Client: Which surface does this antibody Fv cover on my target, a DUF3850 domain-containing protein from Pseudomonas?

Target: MRKFKLKFKYDADDMNPKTLETDRSIKVGDAVELEDGFWYGVMEIRILKRDIQLILSKSSQDAEEAKLVMMQLLSD

Starting design: VH: QVQLQQSGAELMKPGASVKISCKSTGYTYDLVILEWIKQRPGHGLEWIGEIELYSGETNYNEKFKGKATFTADTSSNTAYMQLSSLTFEDSAVYYCARFVYSRLRPSQFYWGQGTSVTVSS VL: DIVMTQSPSSLSASLGGRVTITCKASQDIDSVLGWYQHRPGKGPRLLIHYADLLQPGIPSRFSGGGSGRDYSFNISNLEPEDIATYYCLQMDGPDTFGGGTKLEIK

In silico complex, binder last:
């Protein structure tokens, strides 16, 4: 089980989930479902001295949409 | 190639001050944190604190506030630690260590070879 | 300060063998813990961070685990280069080291 801090690049809101705890292996390009019921593409994983951060793309309704939205944003 | 180069050994008298340097070389990173660690003979390792090289932001172990002062010179990628009012308890090997982050490269954490400081009368 | 209790303080093992080193934190440190190798005449190097993340270039015979307050570090298939002192380091609060474990290989 690993704890990630969540950074919302596009959908920042005080009500967003702040962390994700999971035993899943997460890679850049994956989509994750959060407690808010939305899916987010993982744009970057920052392994820092004191925390591990997931930099998240725009919220989407499912994993496939989250990945497509993220790929469009990265191609900009 | 050497990524951290520490200054040479120092022989000092009680009451003096000493300044140790740690130069970071190699790839450019988005975040570079230089750590300072003390190792006395017969003792374990003690974290003195850290400085973020580019911002100059510092974080000190409370035990070493007033003893250690960190500075950085971003043009030379060098961090400095000054130890003031030296006593025999300051005799130790002082390590610098580097934590780095960049989007395009793996995070890394390396230690320098150490700088010996000997305080004797 | 968060106290790290590391054991054992020393151990001796055979080439090709396996050893386990443990660290117990005085409070939950949320797996923000590294394992360091300090060979004689060299600076320490980080082997594992976040309890179980093997660092780039470190052989897979090194591993770590644990959570909360209780952490372990393992070396399998011991080699002569593994003769060193090993430390845990918590980084959840102001950094503190364990007391170290001297490893000898007979």
């Amino acid at each position: 089980m690993r704890k990630f801090k969540l950074k919302f690049k596009y959908d920042a809101d005080d009500m967003n989930p702040k962390t994700l705890e999971t035993d899943r292996s997460i890679k850049v390009g994956d989509a994750v479902e959060l407690e808010d019921g939305f899916w987010y593409g993982v744009m970057e994983i920052r392994i820092l001295k004191r925390d591990i951060q997931l930099i998240l793309s725009k919220s989407s309704q499912d994993a496939e949409e989250a990945k497509l939205v993220m790929m469009q944003l990265l191609s900009d | 190639q050497v990524q951290l180069q520490q200054s040479g050994a120092e022989l000092m008298k009680p009451g003096a001050s000493v300044k140790i340097s740690c130069k970071s070389t190699g790839y450019t990173y988005d975040l570079v944190i230089l750590e300072w660690i003390k190792q006395r003979p017969g003792h374990g390792l003690e974290w003195i604190g850290e400085i973020e090289l580019y911002s100059g932001e510092t974080n000190y172990n409370e035990k070493f506030k007033g003893k250690a002062t960190f500075t950085a010179d971003t043009s030379s990628n060098t961090a400095y630690m000054q130890l003031s009012s030296l006593t025999f308890e300051d005799s130790a090997v002082y390590y610098c260590a580097r934590f780095v982050y960049s989007r395009l490269r793996p995070s890394q954490f390396y230690w320098g070879q150490g700088t010996s400081v000997t305080v004797s009368s | 300060d968060i106290v790290m209790t590391q054991s054992p303080s020393s151990l001796s093992a055979s080439l090709g063998g396996r050893v386990t080193i443990t660290c117990k934190a005085s409070q939950d440190i949320d797996s923000v813990l590294g394992w360091y190798q300090h060979r004689p005449g060299k600076g320490p190097r980080l082997l594992i961070h976040y309890a179980d993340l093997l660092q780039p270039g470190i052989p897979s015979r090194f591993s770590g685990g644990g959570s909360g307050r209780d952490y372990s570090f393992n070396i399998s298939n011991l080699e002569p280069e593994d003769i060193a002192t090993y430390y845990c380091l918590q980084m959840d609060g102001p950094d503190t080291f364990g007391g170290g474990t001297k490893l000898e290989i007979k």

Consultant: It covers the target's L48–D51 loop, the flanking strands and the N-terminus. The patch is rich in positive charge, including K49 and R50 in the loop. Every structure and binding effect I describe is computed, not measured. HC and LC mark the binder's heavy and light chains, and unprefixed residues are the target's. Numbering is sequential along each chain.

Client: The first step is LC D95W, replacing an aspartate that forms salt bridges with K49 and R50. Does it gain or lose affinity?

Consultant: It is predicted to lose a great deal, so the starting design remains the current lead. No reliable pose emerges. Tryptophan probably costs both salt bridges and crowds the loop.

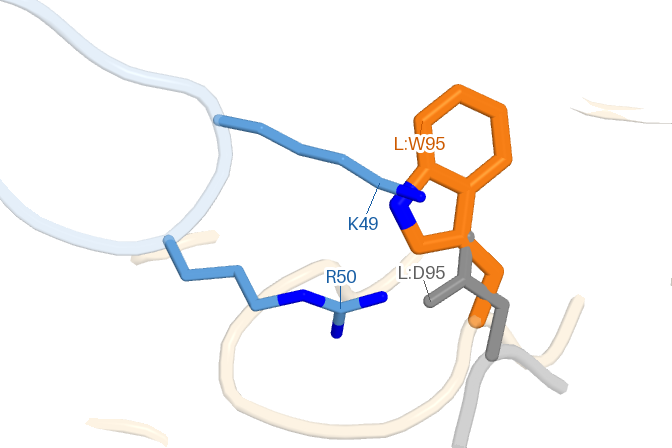
LC D95W laid onto the earlier pose beside K49 and R50, with the old side chain gray, the new one orange and target residues blue. In every panel, a dashed line is a polar contact in that particular model; the discussion ignores those that don't recur across predictions.

Client: Consider HC L31Y/LC D30W/LC L53K. HC L31 grazes L48, LC D30 pairs with K3 but lies near the acidic E21, and LC L53 rests against R2. Does this raise, lower or preserve binding?

Consultant: It raises predicted binding, and all three swaps carry forward. HC Y31 meets L48, LC W30 spreads over M1, K3 and E21, and LC K53 leans on I47. Broader packing and less repulsion from E21 may outweigh the lost salt bridge, though no single swap can take the credit.

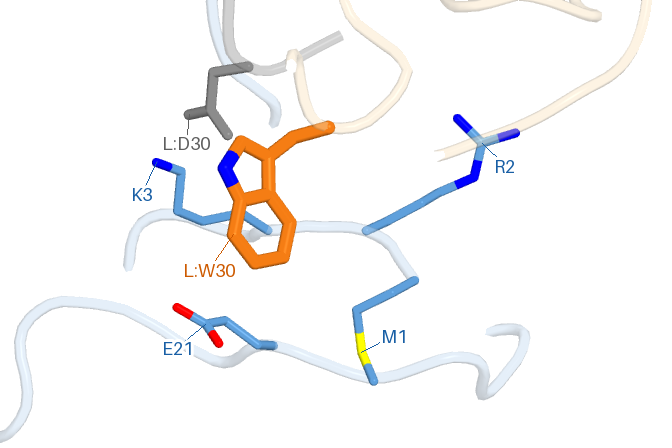
LC D30W with target M1, R2, K3 and E21.

Client: LC V32 sits against R50. Would LC V32A leave binding unaffected?

Consultant: No, modelled binding drops. Alanine makes no lasting contact, and LC Y50 loses part of its hold on the loop. Valine's extra bulk seems to help seat it.

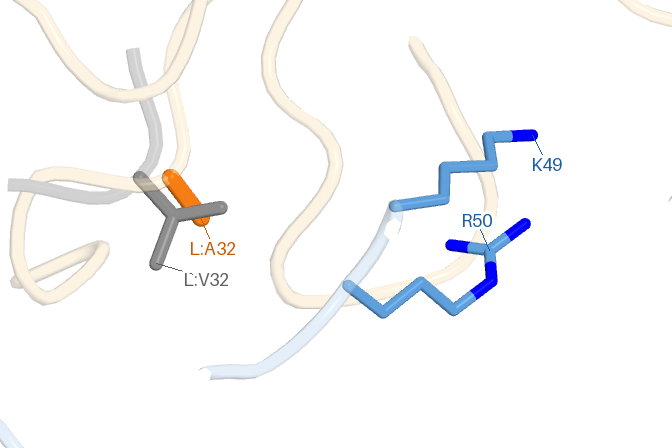
LC V32A with target K49 and R50.

Client: HC E50 pairs with K49 and R50, and HC F99 touches L48 and K49. LC Y50 lies against I47, L48, D51 and I52 while hydrogen bonding to the loop's backbone. What affinity change is expected for HC E50G/HC F99I/LC Y50R?

Consultant: A large predicted decrease, with no trustworthy pose. Removing an acid and two rings while adding positive charge plausibly suits this basic loop poorly.

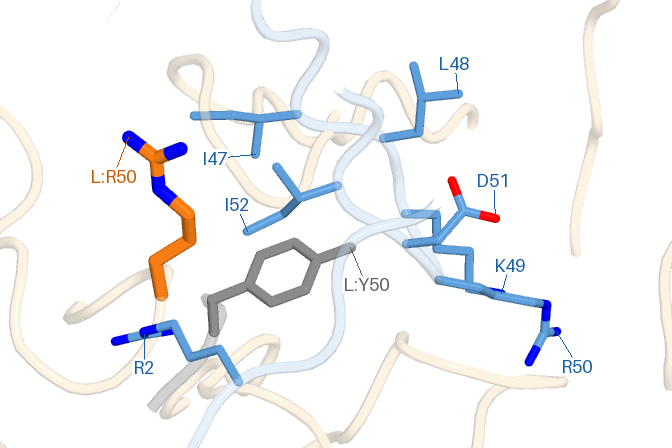
LC Y50R laid onto the earlier pose, with target R2 and I47 through I52.

Client: HC Y101 hydrogen bonds to E44 and contacts R46 and L48, LC S31 skims M1 and R2, and LC Y50 holds the loop. Does HC Y101R/LC S31R/LC Y50R strengthen or weaken binding?

Consultant: It is predicted to weaken it sharply, and the binder's placement is uncertain. The arginines probably meet repulsion while failing to replace the tyrosines' packing.

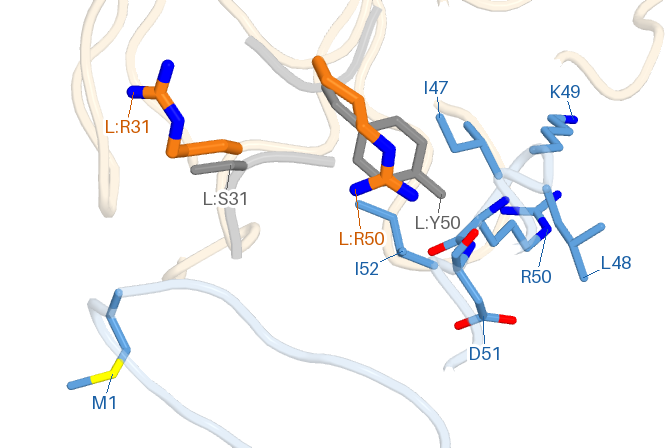
LC Y50R and LC S31R with target M1 and I47 through I52.

Client: Does LC S31K/LC Y50D/LC G93S make the binder stick better? It replaces that same LC serine and tyrosine, plus a glycine whose backbone hydrogen bonds to R50.

Consultant: No, computed binding is far worse, with no dependable pose. Losing the tyrosine ring is one possible cause, but the three effects cannot be separated.

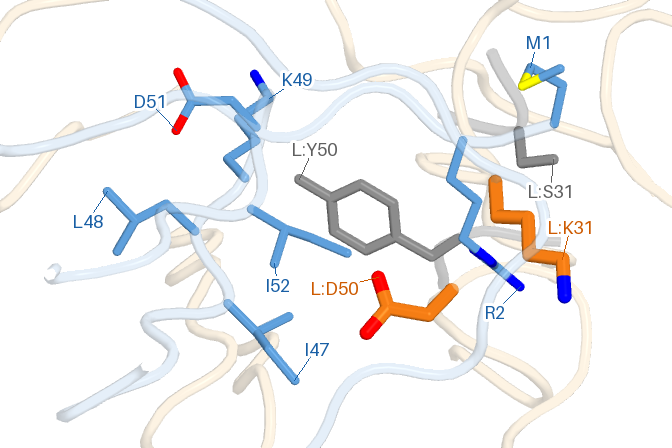
LC Y50D and LC S31K laid onto the earlier pose, with target residues including M1, R2, L48 and D51.

Client: Does LC S31Q alone, replacing the serine that brushes M1 and R2, gain or lose affinity against the current lead?

Consultant: It gains predicted affinity and becomes the current lead. Glutamine settles against R2, probably because its longer, neutral side chain spans a gap that serine cannot.

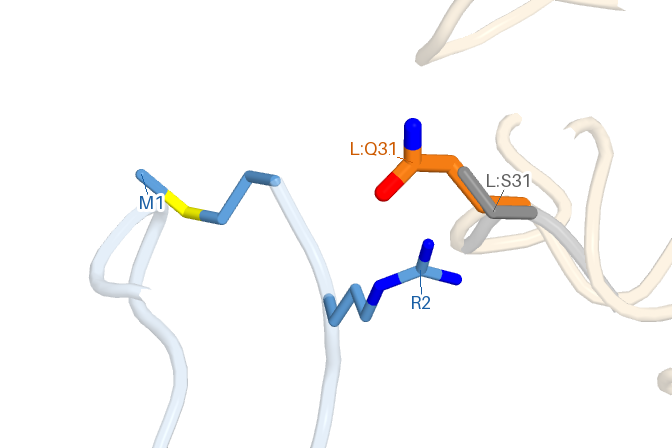
LC S31Q with target M1 and R2.

Client: Consider LC Y50N, replacing the tyrosine that lies along the loop. Is binding raised, lowered or preserved?

Consultant: Lowered, in the prediction. Asparagine keeps the backbone hydrogen bond to R2 but loses the packing and hydrogen bonds along the loop. It appears too short to stand in for tyrosine here.

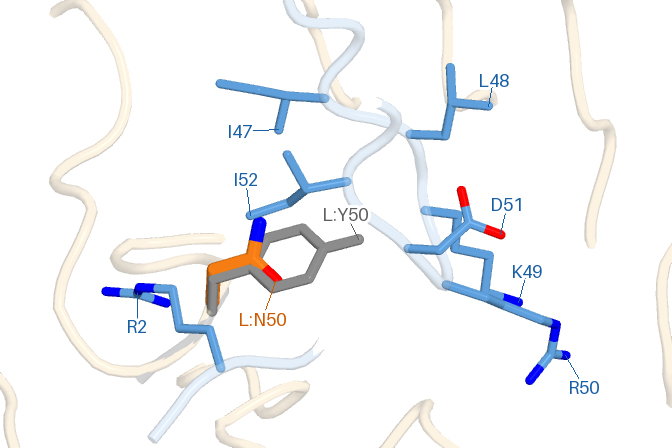
LC Y50N with target R2 and I47 through I52.

Client: LC K53 touches I47 and sits near the similarly charged R2. Is it true that LC K53M leaves binding unaffected?

Consultant: Yes, predicted binding is essentially unchanged, so lysine stays. Methionine also touches I47, which suggests that either long side chain serves and the nearby charge costs little.

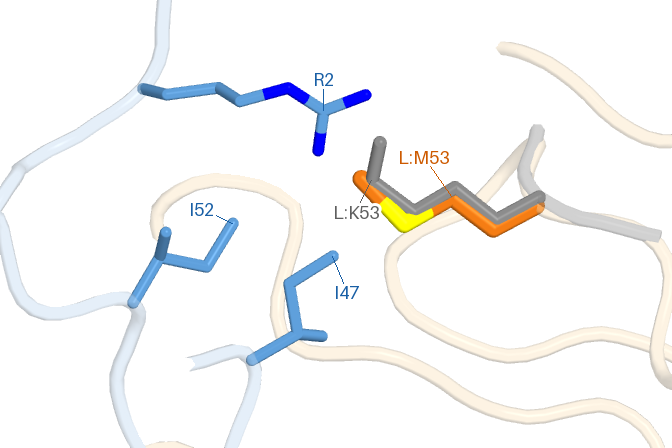
LC K53M with target R2, I47 and I52.

Client: What change is expected from HC Y31F/HC E50S/LC Y50E? HC Y31 contacts L48, HC E50 pairs with K49 and R50, and LC Y50 grips the loop.

Consultant: A steep fall in computed affinity, without a credible pose. The lost salt bridges and LC tyrosine ring are likely contributors, though neither is isolated.

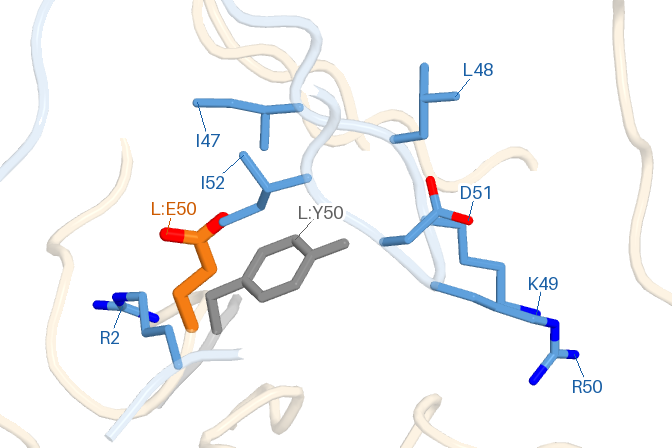
LC Y50E laid onto the earlier pose, with target R2 and I47 through I52.

Client: HC S55 has no stable contact, LC W30 covers M1, K3 and E21, and LC Q31 meets R2. Does HC S55T/LC W30F/LC Q31G strengthen or weaken binding?

Consultant: It is predicted to weaken it. LC F30 reaches only K3, LC G31 hardly meets R2, and HC T55 stays out of contact. Thinner coverage of the N-terminus may explain the loss.

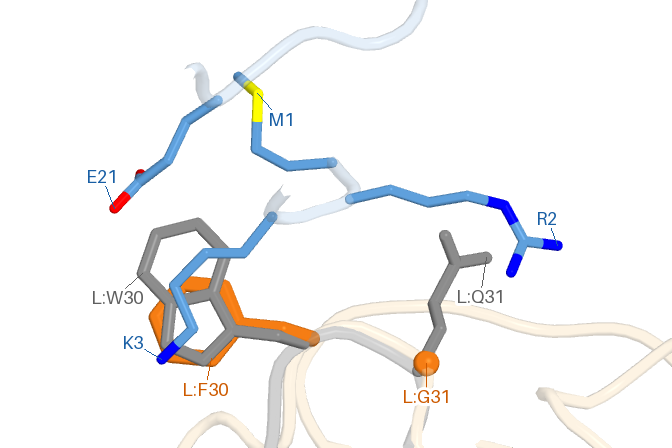
LC W30F and LC Q31G with target M1, R2, K3 and E21.

Client: HC S107 hydrogen bonds to the I47 backbone, HC F109 presses on K49, and LC D95 pairs with K49 and R50. Does HC S107G/HC F109N/LC D95Y improve binding?

Consultant: No, modelled binding is much worse, and no pose is convincing. As in the first step, an aromatic replaces the LC aspartate and presumably forfeits its salt bridges. The other swaps may add to the damage.

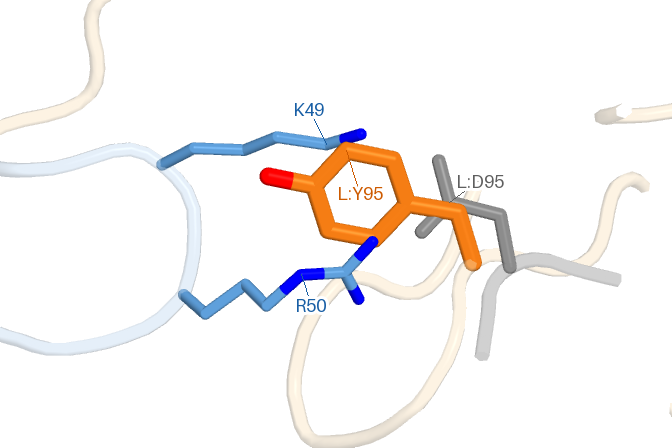
LC D95Y laid onto the earlier pose, with target K49 and R50.

Client: HC L34D/LC L33E/LC D92Y replaces three residues without persistent target contacts. Is affinity gained or lost?

Consultant: Predicted affinity rises, and all three join the current lead. LC Y92 hydrogen bonds to K3, while neither new acid makes a steady contact. That bond may help, as may extra negative charge facing a basic patch, but their shares are unknown.

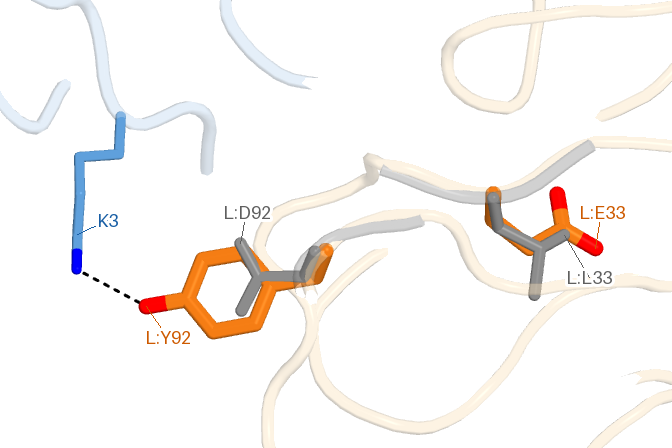
LC D92Y and LC L33E with target K3.

Client: Consider HC E57K/LC Y50N/LC K53M. HC E57 has no lasting contact, LC Y50 holds the loop, and LC K53 touches I47 near R2. Does this raise, lower or preserve binding?

Consultant: It roughly preserves predicted binding, so the current lead stands. LC N50 keeps its backbone bond to R2 and touches I52, LC M53 meets I47, and HC K57 stays clear. LC Q31 gains a hydrogen bond to the M1 backbone, which may compensate, but the contacts do not fully explain why asparagine is tolerated this time.

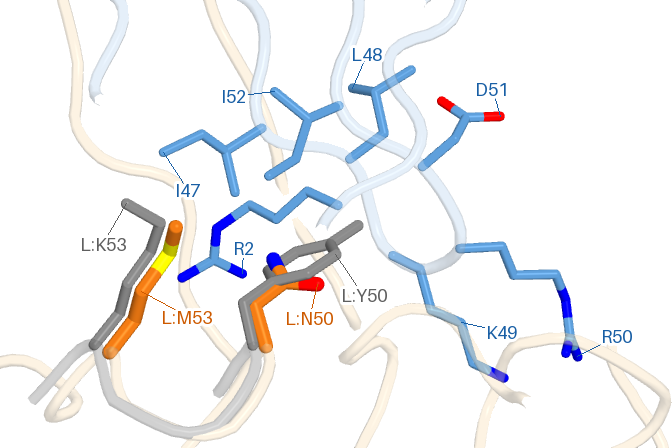
LC Y50N and LC K53M with target R2 and I47 through I52.

Client: HC F99 contacts L48 and K49, LC Y50 lines the loop, and LC P94 grazes R50. Would HC F99T/LC Y50K/LC P94E leave binding unaffected?

Consultant: No, computed binding drops heavily and the binder shifts. HC T99 scarcely reaches K49, both new LC residues lack steady contacts, and HC Y101 lets go of E44 and R46. Losing both rings probably unseats the loop, despite new contacts such as HC D30 pairing with R46.

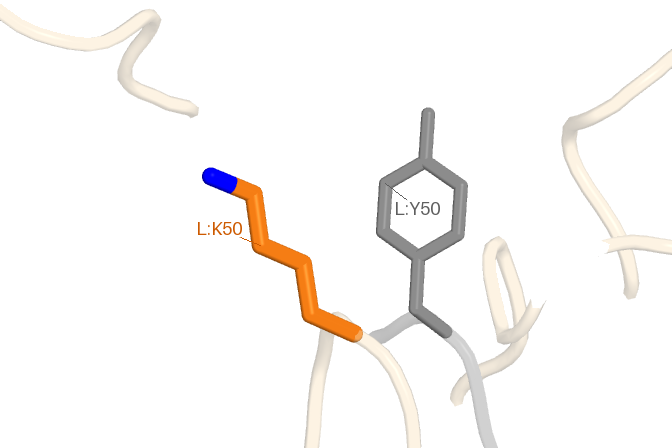
LC Y50K with the old binder laid onto the new pose and no target residue near enough to draw.

Client: HC E50 pairs with K49 and R50, HC R103 pairs with E44, and LC Q31 rests on R2. What is expected of HC E50W/HC R103N/LC Q31L?

Consultant: A large decrease in predicted affinity, with no reliable pose. The likely trouble is losing salt bridges at two sites while adding bulk beside the loop.

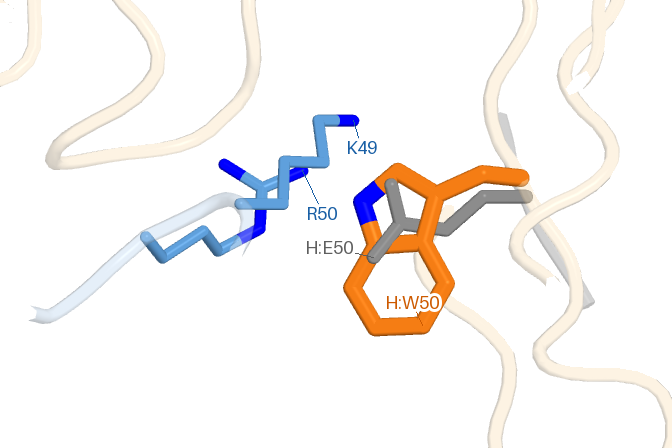
HC E50W laid onto the earlier pose, with target K49 and R50.

Client: Which design is best overall?

Consultant: The one carrying HC L31Y/HC L34D/LC D30W/LC S31Q/LC L33E/LC L53K/LC D92Y. It is predicted to bind far better than the start, with a confidently modelled interface.

Final design: VH: QVQLQQSGAELMKPGASVKISCKSTGYTYDYVIDEWIKQRPGHGLEWIGEIELYSGETNYNEKFKGKATFTADTSSNTAYMQLSSLTFEDSAVYYCARFVYSRLRPSQFYWGQGTSVTVSS VL: DIVMTQSPSSLSASLGGRVTITCKASQDIWQVEGWYQHRPGKGPRLLIHYADKLQPGIPSRFSGGGSGRDYSFNISNLEPEDIATYYCLQMYGPDTFGGGTKLEIK

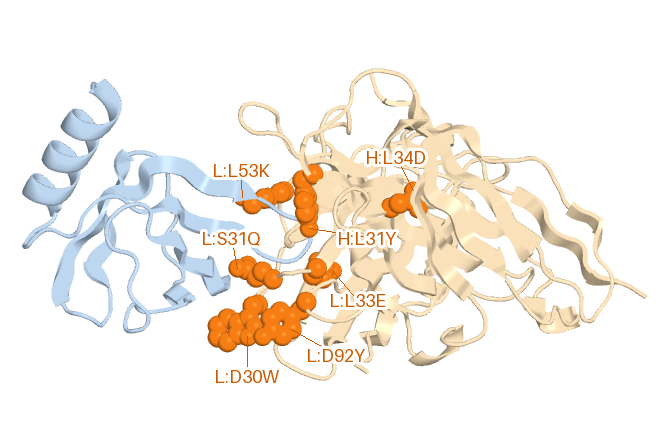
The final complex, with the target pale blue, the binder pale orange and side chains that differ from the start as orange spheres.

Client: What does this target want from a binder?

Consultant: The predictions favor acids around the loop: HC E50 and LC D95 for K49 and R50, with HC E35 also meeting K49. They favor aromatic packing from HC F99, HC Y101 and LC Y50, and valine over alanine at LC 32. At the N-terminus, they favor side chains with reach, as in LC W30, LC Q31 and LC Y92, though only the glutamine's benefit is isolated. LC 53 accepts lysine or methionine.

They argue against removing the loop-facing acids, shrinking the residues over the N-terminus, or putting either charge at LC 50, where even asparagine is tolerated only in one combination. Much of that evidence comes from grouped swaps, so it is firmest for keeping LC D95 and LC V32.